A binder for this site on a nucleotidyltransferase from Thermoprotei faced a mixed chemical problem. Helices displayed aromatic rings among lysine and arginine side chains, while neighboring strands and loops offered aliphatic groups, carboxylates and backbone hydrogen-bonding partners. Covering such a surface means burying its nonpolar parts while replacing the water stripped from its polar ones.

Target sequence: MAQTKEILKKIKKIILKVADEYGVEIDRIILFGSRARGDFEEHSDWDLLVVVKGHMNVKRKRELWYEIYRRINLPLDLLIVSYDDFERNRESVGFIYRYAIAEGRII

Starting nanobody (VHH) sequence: QVQLQESGGGLVQPGGSLRLSCTASESLSSLLFIGWYRQISGKERELVARINVDLGEADYSDSVKGRFTITRDNTKNTVYLQMNSLKRGDTAVYYCNAVVDRGDLPKNIWGQGTQVTVSS

Computed backbone of the complex, before any changes:
Amino acid sequence: MAQTKEILKKIKKIILKVADEYGVEIDRIILFGSRARGDFEEHSDWDLLVVVKGHMNVKRKRELWYEIYRRINLPLDLLIVSYDDFERNRESVGFIYRYAIAEGRII
Amino acid sequence: QVQLQESGGGLVQPGGSLRLSCTASESLSSLLFIGWYRQISGKERELVARINVDLGEADYSDSVKGRFTITRDNTKNTVYLQMNSLKRGDTAVYYCNAVVDRGDLPKNIWGQGTQVTVSS
Repeated sequence: MAQTKEILKKIKKIILKVADEYGVEIDRIILFGSRARGDFEEHSDWDLLVVVKGHMNVKRKRELWYEIYRRINLPLDLLIVSYDDFERNRESVGFIYRYAIAEGRII
Repeated sequence: QVQLQESGGGLVQPGGSLRLSCTASESLSSLLFIGWYRQISGKERELVARINVDLGEADYSDSVKGRFTITRDNTKNTVYLQMNSLKRGDTAVYYCNAVVDRGDLPKNIWGQGTQVTVSS
């Protein structure tokens, strides 16, 4: 079985490569959920929040999401947000952002 | 919320075939993606096949290309996975998966899973 650290290293490389191909600058990649807490099981999803710099409309976010998603054969819960949306939502009661802020770790 | 119902798993000999079905509780045209993942015992859940609903294009993992085919029937809100030339290494729980549009936050929805066992 591949170590969690090696899997995350591979995921990070793929995300950075796709971002570069699309001319998108990544602010940070946050692992959250059970895999960040260390209480995961083998079937647990990989919860990732990708924060990108600059503005990105819905169409472009969906294109970036698709290209990342299709290159990773693991069960990802992949979310892509702009830096501005990330900063705005860190004070809101939005479910996913609270988990990423509370328990997430930058990878 | 979209619900997914799988069927068609079972026991089959190496070299055999099975066809999985997954019926969605709403129109397939309202989804971003629909397809299958599998979990081989002791391994991470992995992609098998999926359809990009808007483009009508399918992706397959390398391990199943040429052997598995994903298709859909929009009138029945159903997607199928035809699995041919099955190998013992294909033994797994197969999960239907859909991705729904929630604006900026696409959401994954999972079925309950169906067991496929390839054994002599």

Residues were numbered sequentially along each chain, without an antibody numbering scheme. All structures and outcomes were computed rather than measured, with each outcome reflecting how a structure prediction model rated that mutant's interface. Each mutant was made from, and compared with, the best design so far, called the working design.

## Mutant 1: positions 104 and 108

The CDR3 pair p.Asp104Gln/p.Asn108Arg scored below the starting design. Binder Asp104 had formed a salt bridge with target Lys61, and binder Asn108 had hydrogen-bonded to the target's Tyr69, Asp77 and Leu76 backbone. Glutamine removed a charge, and arginine replaced a compact amide with a long cation. Either could have been responsible, since the mutant could not be placed reliably on the target.

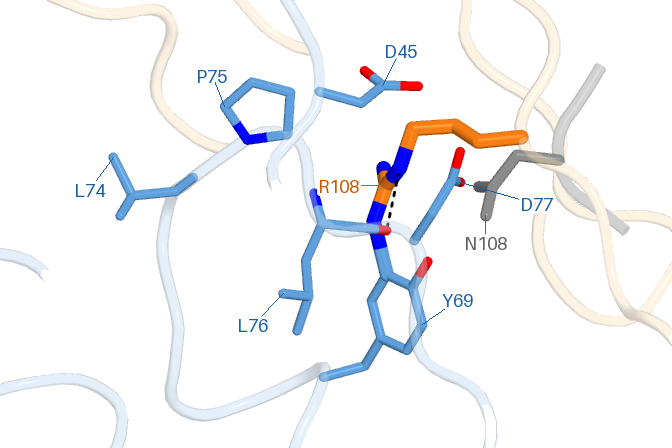
The p.Asn108Arg change near target Tyr69, Leu76 and Asp77, with the old side chain gray, the new one orange and target residues blue. The close-ups each come from a single predicted structure, whose polar contacts are dashed; some don't hold up in repeat predictions, and the text doesn't count them.

## Mutant 2: positions 52 and 104

With p.Asn52Tyr/p.Asp104Glu, the modelled interface was essentially unchanged in quality, and the starting design was retained. In CDR2, Asn52 had rested against target Tyr66, whereas tyrosine lay against target Arg70. In CDR3, glutamate kept the negative charge but lost the bridge to target Lys61, only grazing target Leu79 and Tyr97. The changes may each have been neutral or may have offset one another.

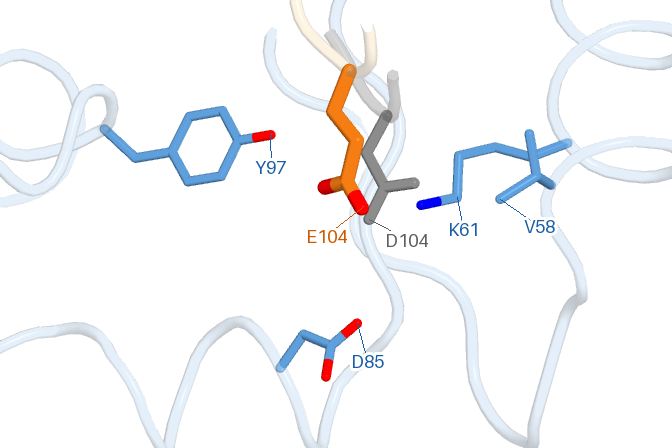
The p.Asp104Glu change, with target Val58, Lys61, Asp85 and Tyr97.

## Mutant 3: position 99

In CDR3, p.Val99Phe was disfavored by the calculation. Valine had sat against target Trp65, and with phenylalanine no dependable binding geometry emerged. Aromatic rings can pair well with tryptophan, but this one probably needed more room than the valine site offered.

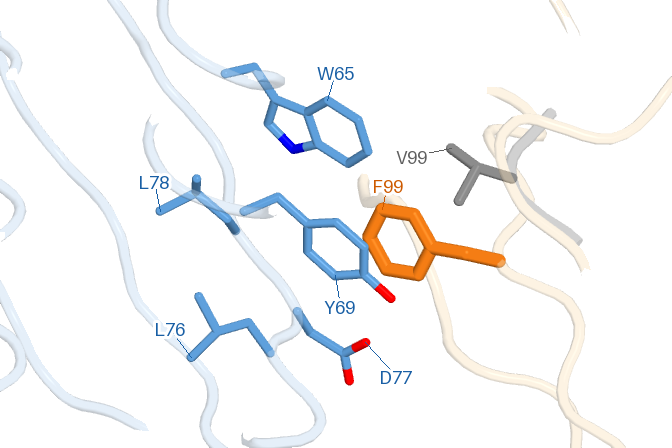
The p.Val99Phe change beside target Trp65, Tyr69 and Leu78.

## Mutant 4: position 52

The CDR2 change p.Asn52Ala scored above the starting design and gave the new working design. Where asparagine had touched target Tyr66, alanine met target Arg70. That arginine also gained a contact with binder Phe33 and a salt bridge with binder Asp59. A methyl group offers little surface of its own, so the benefit plausibly came from letting its neighbors settle around the arginine.

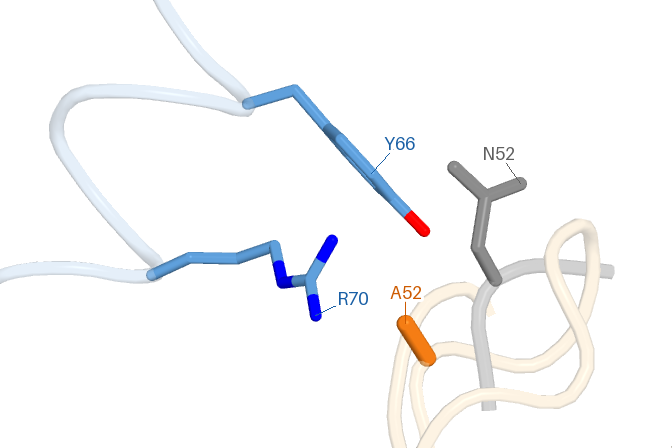
The p.Asn52Ala change, with target Tyr66 and Arg70.

## Mutant 5: position 59

Also in CDR2, p.Asp59Glu was far inferior by the score. Aspartate had made the newly gained salt bridge to target Arg70, and the glutamate mutant had no trustworthy placement. Because the charge was conserved, the result suggested that the reach and orientation of the carboxylate mattered, down to a single methylene group.

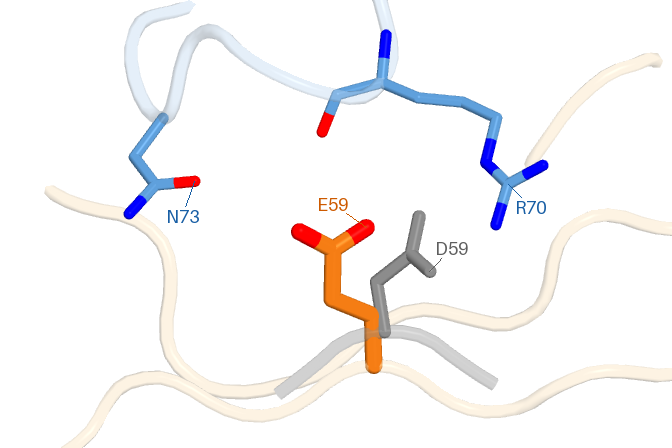
The p.Asp59Glu change near target Arg70 and Asn73.

## Mutant 6: position 52

With p.Ala52Thr, the modelled interface deteriorated. Alanine had nestled against target Arg70, which threonine only brushed. Binder Arg50 lost a hydrogen bond to the backbone of target Ile72, although binder Asp104 regained its bridge to target Lys61. The branched, polar side chain may have disturbed the local fit of CDR2.

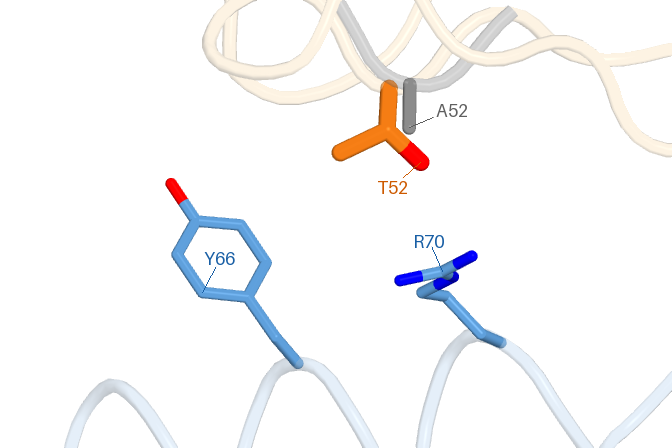
The p.Ala52Thr change beside target Tyr66 and Arg70.

## Mutant 7: position 107

The CDR3 change p.Lys107Leu scored below the working design. Lysine had made only marginal contact with target Asp77, and leucine found no consistent partner. Opposite charges attract without close contact, so the lysine may have contributed more than its light touch implied.

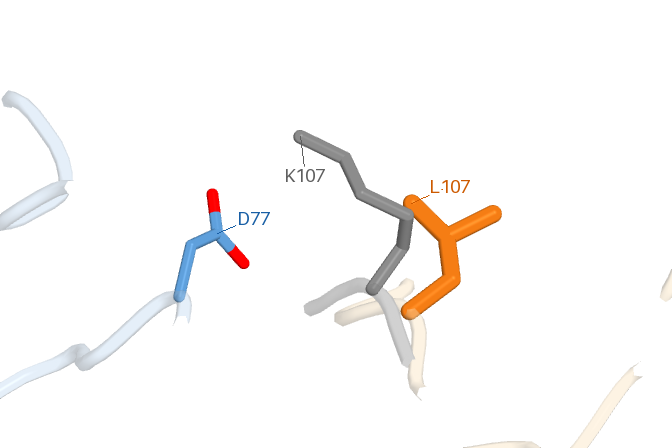
The p.Lys107Leu change, with target Asp77.

## Mutant 8: position 32

In CDR1, p.Leu32Ile scored about level with the working design and was not kept. Leucine had leaned on target Trp65, and isoleucine reached both that ring and target Tyr66. Meanwhile, binder Arg50 lost its hydrogen bond to the backbone of target Tyr69. Wider nonpolar contact may have been balanced by this polar loss.

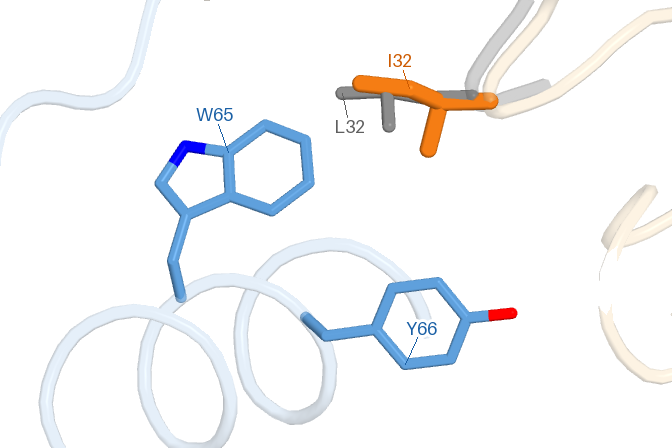
The p.Leu32Ile change beside target Trp65 and Tyr66.

## Mutant 9: positions 101 and 107

The CDR3 pair p.Asp101Ala/p.Lys107Asp was strongly disfavored by the calculation. Alanine removed the carboxylate that had paired with target Arg62, while aspartate put a negative charge where lysine had approached target Asp77. The prediction settled on no reliable complex. A lost attraction and a new repulsion were both plausible causes, and their shares could not be separated.

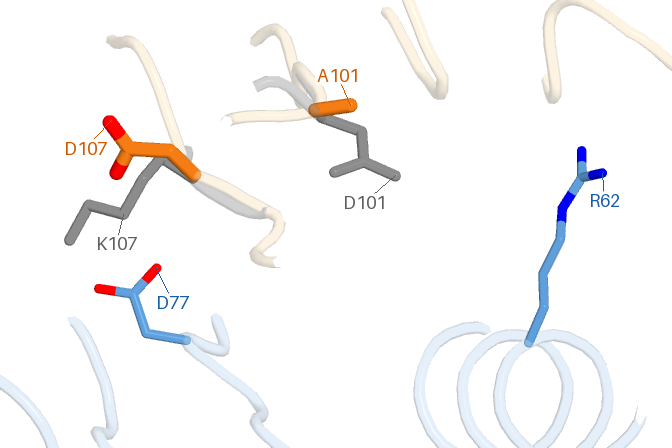
The p.Asp101Ala/p.Lys107Asp changes, with target Arg62 and Asp77.

## Mutant 10: position 52

Back in CDR2, p.Ala52Asp was inferior by the score. An acid might have been expected to pair with alanine's neighbor, target Arg70, but aspartate instead contacted and hydrogen-bonded to target Tyr66. Binder Phe33 lost its contact with target Arg70, and binder Arg50 lost its bonds to the backbone of target Tyr69 and Ile72. As with threonine, a larger polar group seemed to unsettle the surrounding interactions.

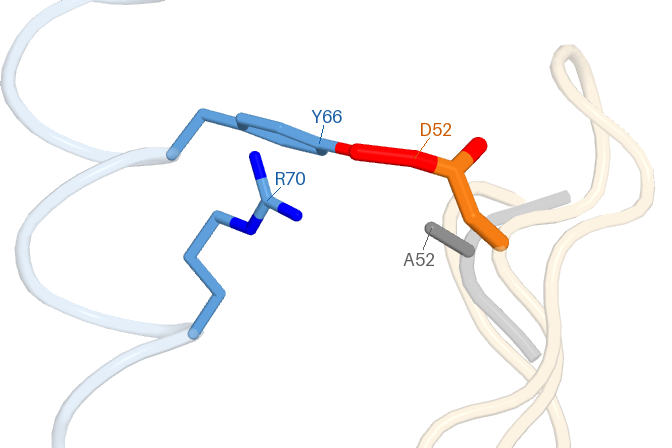
The p.Ala52Asp change near target Tyr66 and Arg70.

## Mutant 11: positions 50 and 104

The combination p.Arg50Gln/p.Asp104Asn scored below the working design. In CDR2, Arg50 had lain along target Tyr69 and Arg70, hydrogen-bonding to their backbone and that of target Ile72. Arginine suits such a helix end because its guanidinium can donate to several carbonyls. The shorter, neutral glutamine only skimmed target Tyr69 and Arg70, while binder position 104 stayed in faint contact with target Leu79.

Binder Leu32 and Asp54 gained backbone hydrogen bonds to target Tyr66, and Asp54 also bridged to target Arg62, but framework Leu47 lost its backbone pairing with target Asn73. The contacts pointed toward position 50 as the cause, although no mutant isolated it.

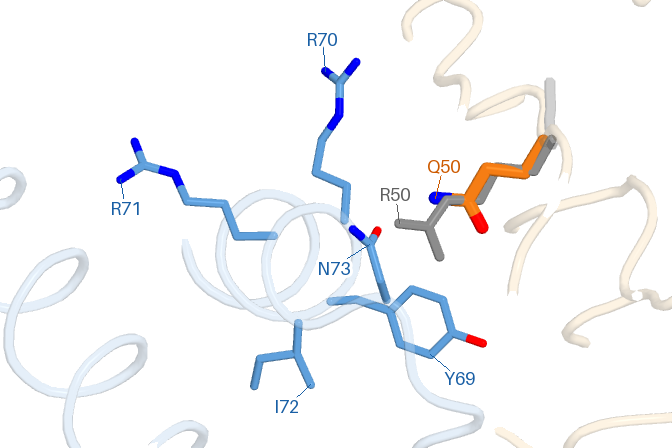
The p.Arg50Gln change along the target segment from Tyr69 to Asn73.

## Mutant 12: positions 50 and 108

With p.Arg50Gly/p.Asn108Ser, the modelled interface deteriorated sharply. Glycine deleted the side chain that had bonded to the target backbone at Tyr69, Arg70 and Ile72. Serine shortened the one that had linked target Tyr69, Leu76 and Asp77. No credible bound arrangement remained, perhaps because hydrogen-bond networks in CDR2 and CDR3 were weakened together.

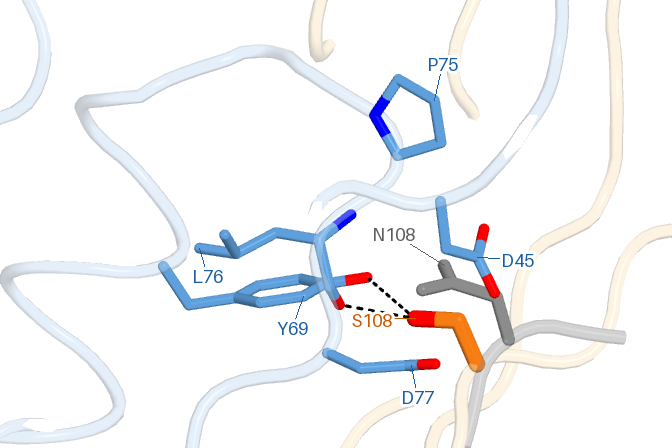
The p.Asn108Ser change near target Tyr69, Leu76 and Asp77.

## Mutant 13: positions 50 and 106

The pair p.Arg50Met/p.Pro106His scored far below the working design. Methionine kept much of arginine's length but could not donate its hydrogen bonds to the target backbone. In CDR3, histidine put a larger, polar ring where proline had met target Trp65. The binder's placement became uncertain, and neither change could be singled out.

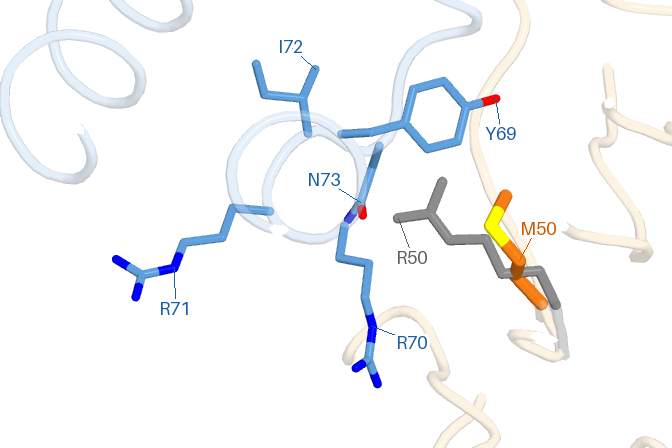
The p.Arg50Met change, with the mutant laid onto the earlier design's pose beside target Tyr69 to Asn73.

## Mutant 14: position 57

The CDR2 change p.Glu57Tyr was far inferior by the score. Glutamate had formed a salt bridge with target Arg70, whereas tyrosine hardly reached it. An aromatic ring can stack with arginine, but here it apparently could not replace the charge pair. Along with the result at binder position 59, this suggested that the working design relied on well-placed acids around that arginine.

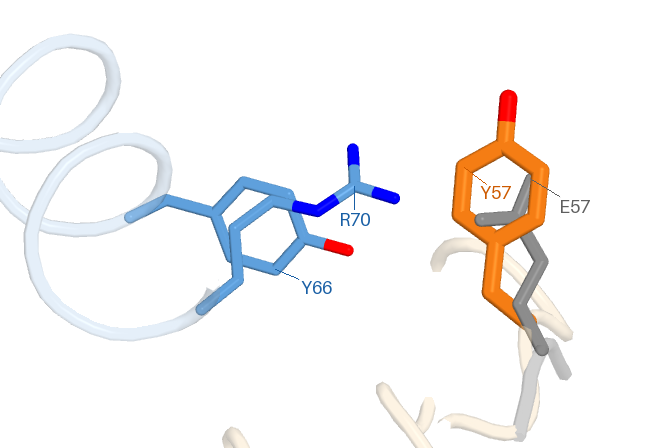
The p.Glu57Tyr change, with target Tyr66 and Arg70.

## Mutant 15: positions 50 and 59

The CDR2 pair p.Arg50Gln/p.Asp59Trp was heavily disfavored by the calculation. It replaced both the arginine that had bonded to the target backbone and an acid that had bridged to target Arg70, leaving no well-defined complex. The drop exceeded that of mutant 11, which also carried Gln50. Bulky, uncharged tryptophan therefore probably added to the damage, though the mutants differed at position 104 too.

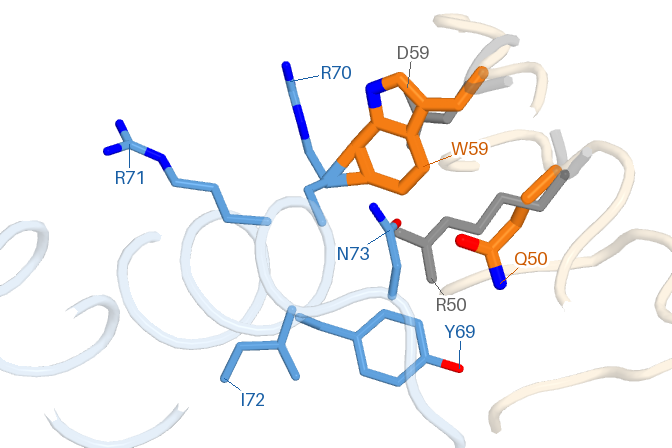
The p.Arg50Gln/p.Asp59Trp changes beside target Tyr69, Arg70, Ile72 and Asn73.

## Mutant 16: positions 55 and 56

The adjacent CDR2 changes p.Leu55Lys/p.Gly56Asp were favored by the calculation and joined Ala52 in the working design. Leucine had rested on target Tyr66, while lysine only grazed target Arg70. Binder position 56 had no persistent target partner before or after. These contacts did not explain the gain. Altered loop shape or polarity might have, but neither change was tested alone.

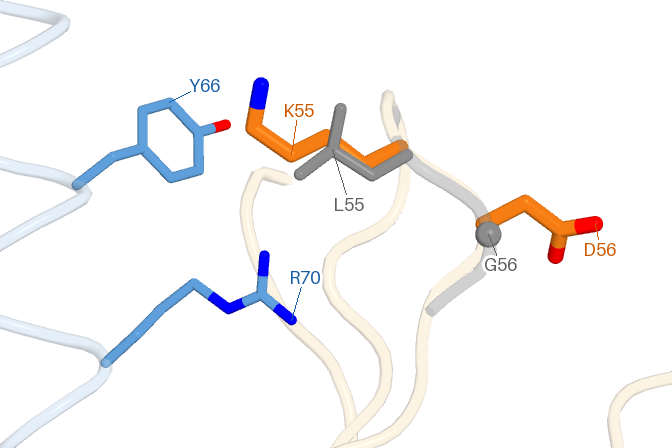
The p.Leu55Lys/p.Gly56Asp changes, with target Tyr66 and Arg70.

## Mutant 17: position 106

With p.Pro106Ala in CDR3, the modelled interface improved, and the change was carried forward. Alanine kept proline's contact with target Trp65 and added one with target Tyr69. Its backbone also hydrogen-bonded to that tyrosine and to the backbone of target Leu78. Proline lacks an amide hydrogen and restricts the chain, so alanine plausibly freed the loop to pair with the target strand.

Elsewhere, binder Tyr37 exchanged contact with target Leu74 for a hydrogen bond to the backbone of target Asn73, whose pairing with binder Leu47 was lost. Binder Glu44 met target Glu42, binder Ala52 met target Tyr66, and binder Phe33 left target Trp65.

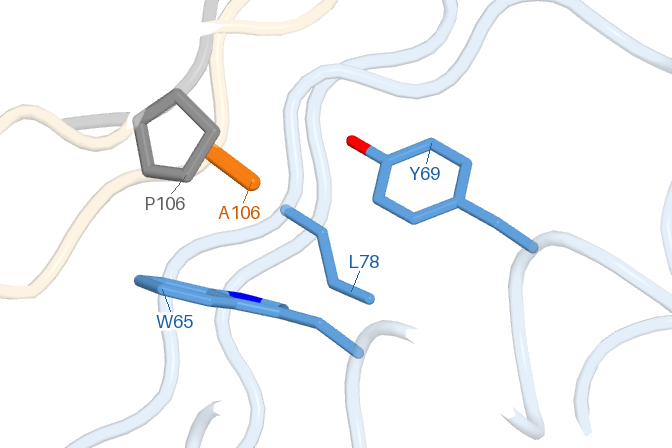
The p.Pro106Ala change beside target Trp65, Tyr69 and Leu78.

## The resulting design

The best design overall carried p.Asn52Ala/p.Leu55Lys/p.Gly56Asp/p.Pro106Ala. It scored far above the start, and its interface was predicted with confidence.

Final sequence: QVQLQESGGGLVQPGGSLRLSCTASESLSSLLFIGWYRQISGKERELVARIAVDKDEADYSDSVKGRFTITRDNTKNTVYLQMNSLKRGDTAVYYCNAVVDRGDLAKNIWGQGTQVTVSS

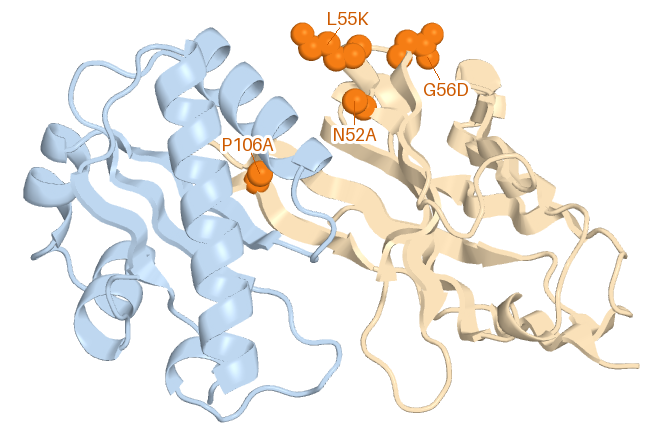
The whole final complex, with the target pale blue, the binder pale orange and side chains that differ from the start as orange spheres.

## What the predictions favored

Along the target's strands, the predictions favored a CDR3 able to make backbone hydrogen bonds. In the final model, binder Ala106 paired with target Leu78 and binder Asp104 with target Ile80, while the compact amide residue Asn108 bonded to target Leu76 and Asp77. Complementary charges flanked this pairing: binder Asp101, Asp104 and Lys107 met target Arg62, Lys61 and Asp77, respectively.

The target's aromatic patch of Trp65, Tyr66 and Tyr69 was covered by nonpolar binder residues, including Leu32, Phe33, Val99 and the alanines at 52 and 106. The framework took part too, with Tyr37 and Trp110 against target Pro75 and Glu44 bridging to target Arg35.

In CDR2, the predictions favored alanine at 52, glutamate at 57, aspartate at 59 and the Lys55/Asp56 pair. The acids at 57 and 59 no longer bridged to target Arg70 in the final model, so the evidence for them came from an earlier working design. Every mutant lacking the hydrogen-bond donor Arg50 scored lower, although each carried a second change.

The changes to avoid, by these calculations, were a bulky ring at binder position 99, threonine or aspartate in place of Ala52, loss of the positive charge at 107, tyrosine at 57 and even a slightly longer acid at 59.